The target is a TrkA-N domain-containing protein from Clostridium.

Target sequence: MYNAIIGTGIFTKLLIENFIESNKNIILISNKDDLEKFKNDTSIIKKSLDIKNSKLIRYEILSKNYSKTIIYTDNDMLTLMLAESLKDIDNIYAIFNSKSINKLVTSNCNCLFIDEIFKKYFNEEIL

Starting nanobody, numbered sequentially along the chain: EVQLVESGGGVVQPGGSLRLSCAASGSISSDNVMAWYRQAPGKQRELVALIFFTGSTDSADSVKGRFTISRVNAKDTVYLQMNSLRPEDTALYYCYMYQAGGGDYYDYWGQGTLVTVSS

This is the structural model for those sequences.
Amino acid sequence: MYNAIIGTGIFTKLLIENFIESNKNIILISNKDDLEKFKNDTSIIKKSLDIKNSKLIRYEILSKNYSKTIIYTDNDMLTLMLAESLKDIDNIYAIFNSKSINKLVTSNCNCLFIDEIFKKYFNEEIL
Amino acid sequence: EVQLVESGGGVVQPGGSLRLSCAASGSISSDNVMAWYRQAPGKQRELVALIFFTGSTDSADSVKGRFTISRVNAKDTVYLQMNSLRPEDTALYYCYMYQAGGGDYYDYWGQGTLVTVSS
């Protein structure tokens, strides 16, 4: 059973490492140019899809029955559009880079905000 | 290419109402999100409300219950109904669109329309 990661960003390699270390299967779905940066990550399946096409991504997720789907891109508005397109599907998680979108993302979203996670860690571990 | 033209700004008393409009023209896809941002003098631009092509909406906590965003897709026009206006709502209001296209991310900004709330 596979987990899907849609898109790429600064922390994508870390996400991949965490799944591999947890013995979880992953497929990385992104634009062809994005996937070139991961050509040496031979332990994962890579699939080239136009992630700016939310209908195409929705069809992929509905047809493949992934265990978890993680949306993480270098553009928070693209991440938001993809998450909205998939909001009626179970086990969809969206990772945003910045809290600036935080107050507009609804409570019915499995959403993580990288800056909020850092702020919480900083407050708990350093302050 | 997309152009955004705002209208409906003006001067209004506290407790008053205004309706902003933003007309989009050009190469508009159905896969977009439209939004209103505002920028008060000396402050950073902030997201006020957004609306997806599906009609789903969200808004900032500071305006929730007072501002309503809506769109008419046939006209490629988004509206911001602003009720119970307060002096702190005084700002330049920008229309924004993000749409997927051509292999690049595209975001577009209007020139802004000024809202002044003063007694």

All structures and effects described here came from computer predictions, and none was confirmed by experiment.

The first design made T54R/S56K in CDR2 of the starting nanobody, the initial parent. That parent had no reliable placement on the target, so neither old residue had known partners. The pair came out behind in the prediction. The placement stayed uncertain, leaving no contacts to explain why long, positive side chains fared worse than small hydroxyl-bearing ones.

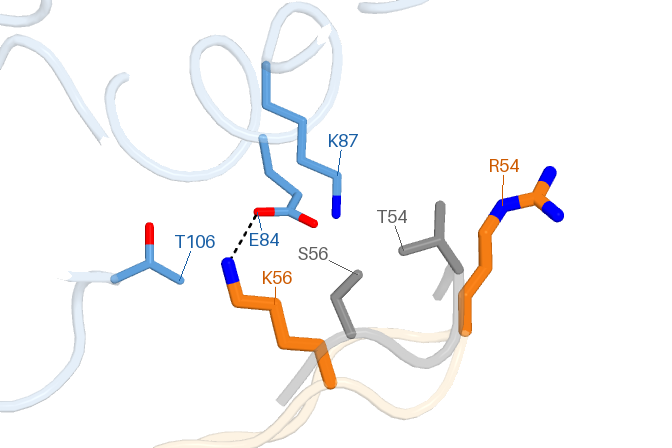
T54R/S56K near target E84, K87 and T106, with old side chains in gray, new ones in orange and target residues in blue. Here and below, any dashes link polar atoms that lie close in one sampled model; the text goes by what most predictions agree on, which may be fewer bonds.

D31R/F52H reversed a charge in CDR1 and made a CDR2 ring more polar, both at positions with unknown contacts. The modelled interaction got weaker. This design also failed to settle on the target, and the two effects could not be separated.

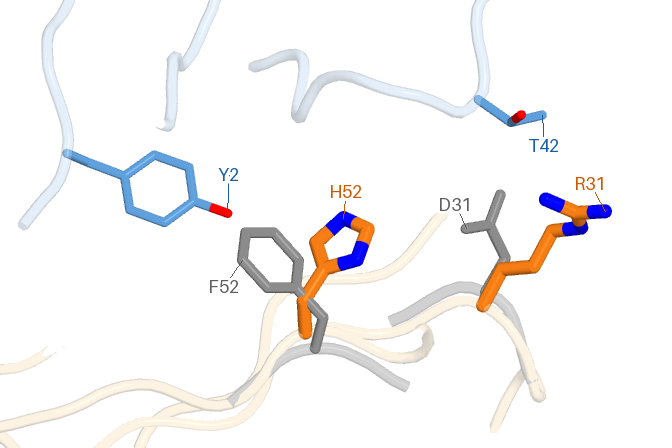
D31R/F52H with target Y2 and T42, the old binder laid onto the new pose.

F52L changed the same CDR2 ring alone, to a smaller, branched hydrocarbon. It was predicted to be harmful. No dependable contacts emerged, but since leucine is also hydrophobic, the size or flat shape of phenylalanine may have mattered.

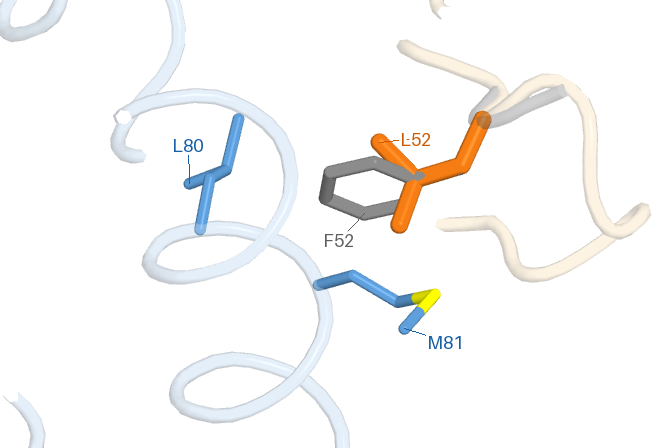
F52L with target L80 and M81, the old binder laid onto the new pose.

L50A cut another CDR2 residue without assigned partners down to a methyl group. The prediction put it behind the parent. Lost hydrophobic surface was a plausible cause, though the pose was too uncertain to show it.

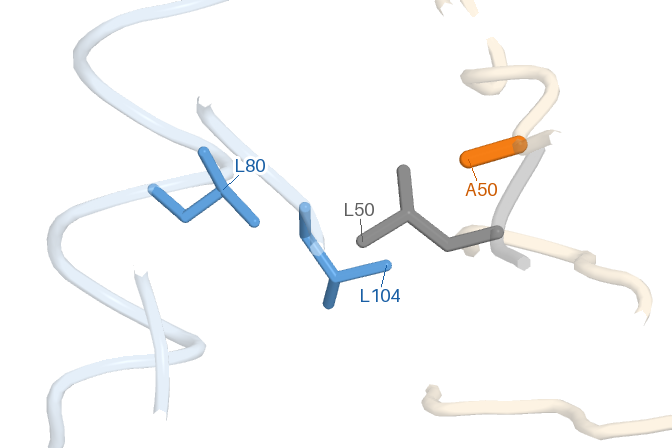
L50A near target L80 and L104.

D31I replaced the CDR1 aspartate, whose surroundings remained unknown, with a branched hydrophobic residue. It was predicted to destabilize the complex, and no trustworthy pose appeared to suggest why.

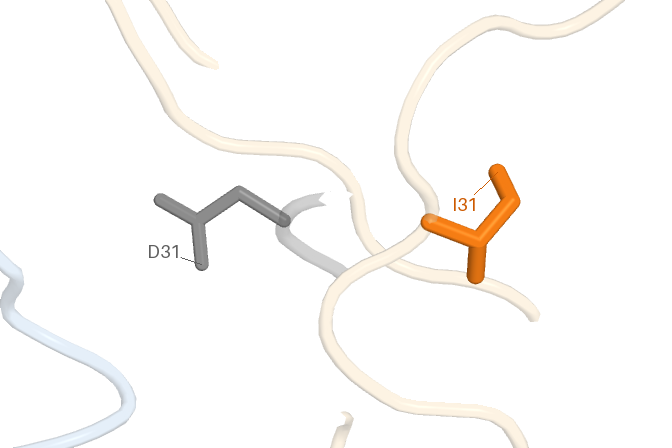
D31I, the old binder laid onto the new pose, with no target residue close enough to draw.

D31S removed the same charge but kept the position small and polar. Here the modelled interaction weakened, again with the docking unresolved. Taken with D31I, this hinted that the carboxylate offered something that neither a hydrocarbon nor a hydroxyl could supply.

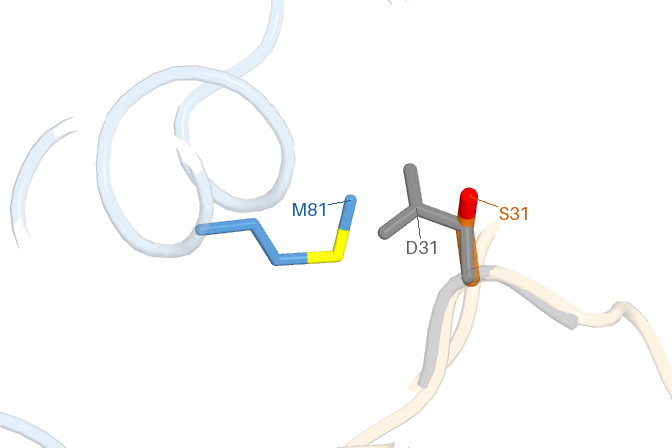
D31S with target M81, the old binder laid onto the new pose.

S59D added a negative charge at a CDR2 serine with no established contacts. It was predicted to be harmless but brought no gain, and the parent was kept. D59 made no consistent contact with the target, which may explain the indifference.

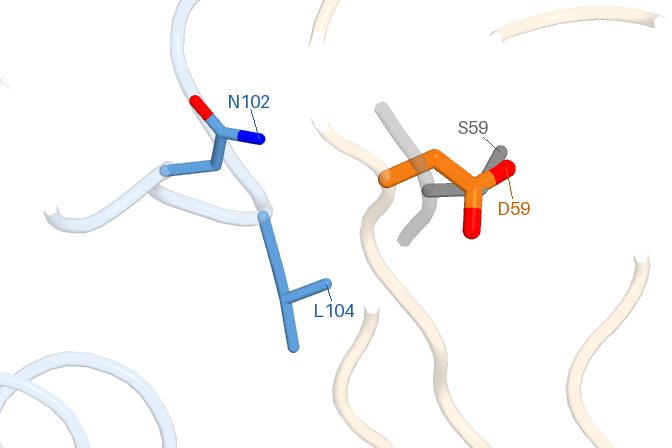
S59D near target N102 and L104.

Y96F removed the hydroxyl from a tyrosine at the base of CDR3, likewise without known partners. The prediction hardly moved, and the parent stayed. The pose remained doubtful, with no sign that the hydroxyl mattered.

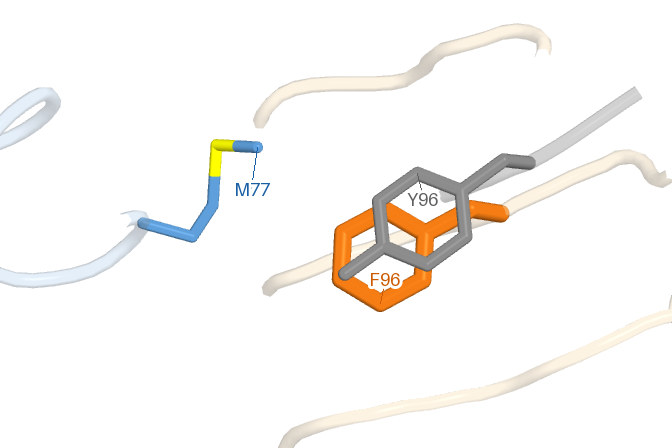
Y96F near target M77.

A100L enlarged a CDR3 alanine whose contacts could not be assigned. This design came out ahead in the prediction and became the parent. The nanobody now had a credible placement, with L100 resting against target K52, L78 and M81. Leucine probably reached a hydrophobic patch that alanine was too short to cover, formed by the helical L78 and M81 and the hydrocarbon stem of the lysine.

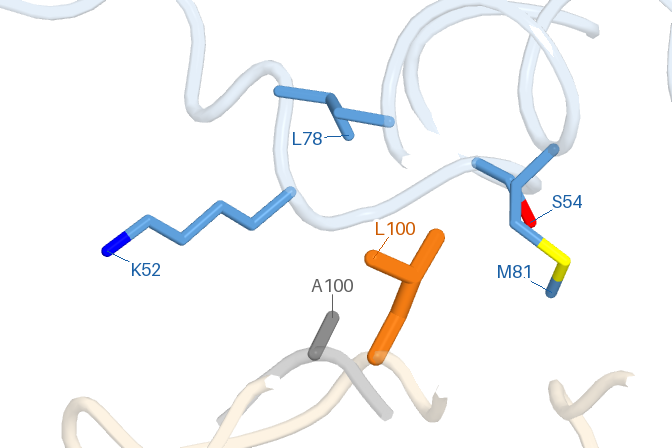
A100L among target K52, S54, L78 and M81.

D58I/Y98E altered two contacting residues of this new parent. In CDR2, D58 had lain against target L104, and in CDR3, Y98 had covered target M77, L78 and M81. The modelled interaction got much weaker, and the binder lost its defined placement. Exchanging an aromatic ring for a charge on a nonpolar surface was the likelier cause, although D58I could have contributed.

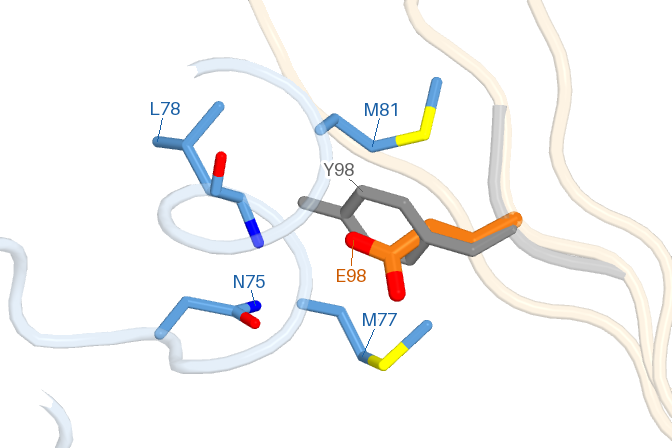
Y98E with target N75, M77, L78 and M81, the variant laid onto the parent's pose.

F52D put a carboxylate in place of the CDR2 ring that lay across target L80, M81 and E84. It was predicted to destabilize the complex severely, and no reliable pose survived. Aspartate would give up hydrophobic packing and bring a negative charge near target E84. The earlier setbacks with leucine and, in a pair, histidine also fitted a preference for a large nonpolar ring.

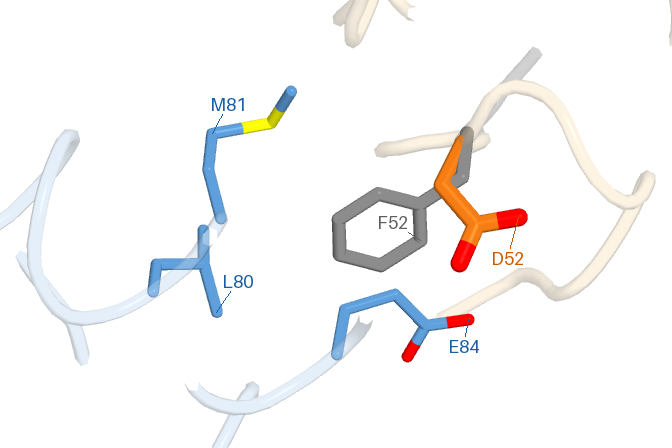
F52D with target L80, M81 and E84, the variant laid onto the parent's pose.

Y98F removed only the hydroxyl from the ring covering target M77, L78 and M81. The substitution was predicted to be helpful and was carried forward. F98 kept those partners and added target N75. Elsewhere, binder Y105 gained packing and a hydrogen bond with target N75, and binder E46 formed a salt bridge with target K103, while L100 lost touch with target K52. A fully nonpolar ring may have seated better on this patch, consistent with the result for the glutamate-containing pair.

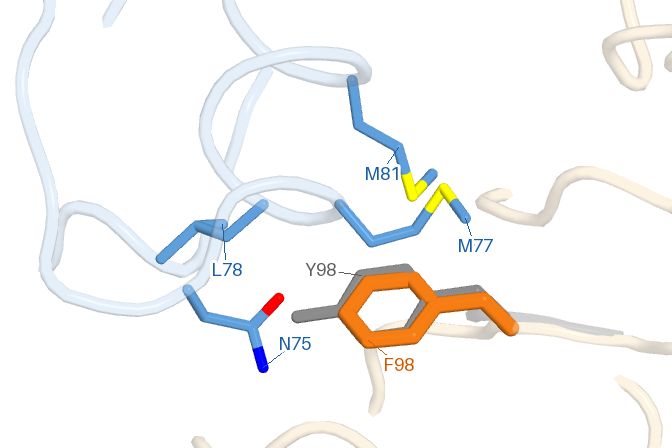
Y98F against target N75, M77, L78 and M81.

D58G/D107E removed the CDR2 side chain lying against target L104 and lengthened a CDR3 aspartate that had no persistent target contact. The modelled interaction got stronger, making this design the parent. G58 only grazed target L104, and E107 just reached target N75. L100 regained target K52, but salt bridges were lost between binder E46 and target K103 and between binder D104 and target K52. Removing a charge beside a leucine may have helped, yet the contacts did not clearly explain the gain, and neither substitution was tested alone.

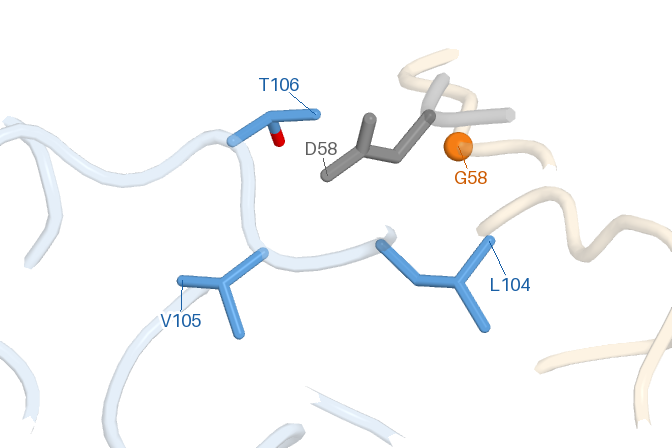
D58G near target L104, V105 and T106.

L50F put a ring in place of the CDR2 leucine that touched target L104. It was predicted to stabilize the complex and was adopted. F50 contacted both L104 and T106 of the target. Binder F52 also reached target T106, framework L47 met target K103, and binder D31 gained a hydrogen bond to the backbone of target S54. The larger side chain probably filled this part of the interface better, in keeping with the earlier setback from alanine.

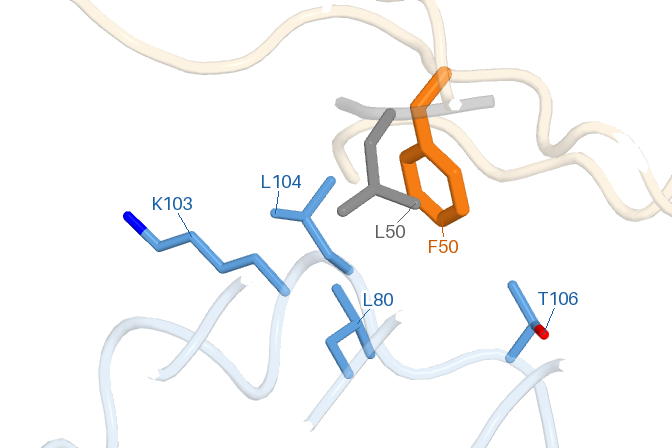
L50F among target L80, K103, L104 and T106.

L100A restored the original alanine where leucine had packed against target K52, L78 and M81. The design fell far behind in the prediction, so leucine was retained. A100 made only glancing contact with target K52 and L78 and none with M81, and binder Y105 lost its hydrogen bond to target N75. The other substitutions evidently could not replace this packing, which may also have steadied the neighboring part of CDR3.

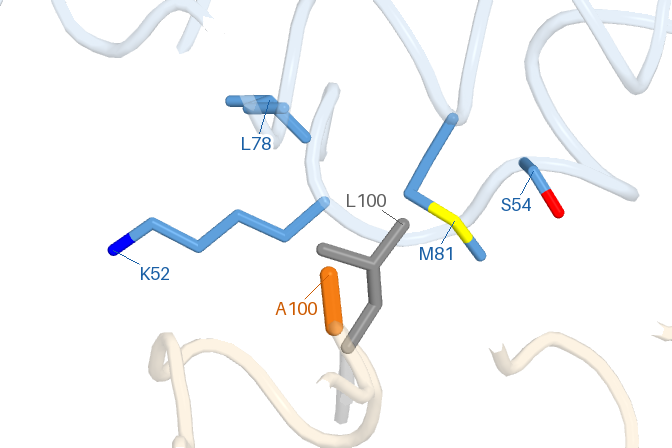
L100A among target K52, S54, L78 and M81.

The best design overall carried L50F/D58G/Y98F/A100L/D107E. It came out far ahead of the start in the prediction, with a confidently modelled interface.

Final sequence: EVQLVESGGGVVQPGGSLRLSCAASGSISSDNVMAWYRQAPGKQRELVAFIFFTGSTGSADSVKGRFTISRVNAKDTVYLQMNSLRPEDTALYYCYMFQLGGGDYYEYWGQGTLVTVSS

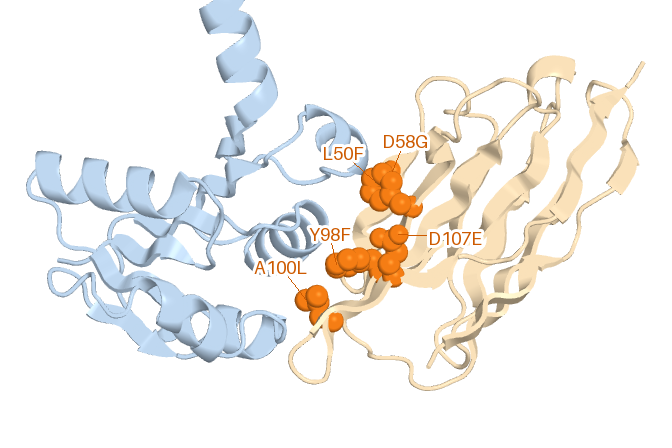
The final complex, with the target in pale blue, the binder in pale orange and side chains that differ from the start as orange spheres.

For this target, the predictions favor hydrophobic coverage of the helical surface formed by M77, L78, L80 and M81. On the binder, that means a leucine-sized side chain at 100 and phenylalanine at 98 and 52. Binder V33 and F53 also contacted target M81, though neither was varied. A second patch around target L104 and T106 favors a large ring at binder position 50, with framework L47 alongside.

Around these patches, the predictions favor keeping the polar partners. Binder D31 hydrogen-bonded to target S54, binder T54 and S56 to target E84, S56 also to target K87, and binder Y105 to target N75. Replacing D31, or making 54 and 56 basic together, was unfavorable, although those designs preceded a reliable pose. G58 and E107 are supported only as a pair.

The predictions argue against shrinking binder positions 50, 52 or 100 and against a negative charge at 52 or, probably, 98. They also favor preserving nonpolar packing over preserving every salt bridge, since one design came out ahead despite losing such bridges.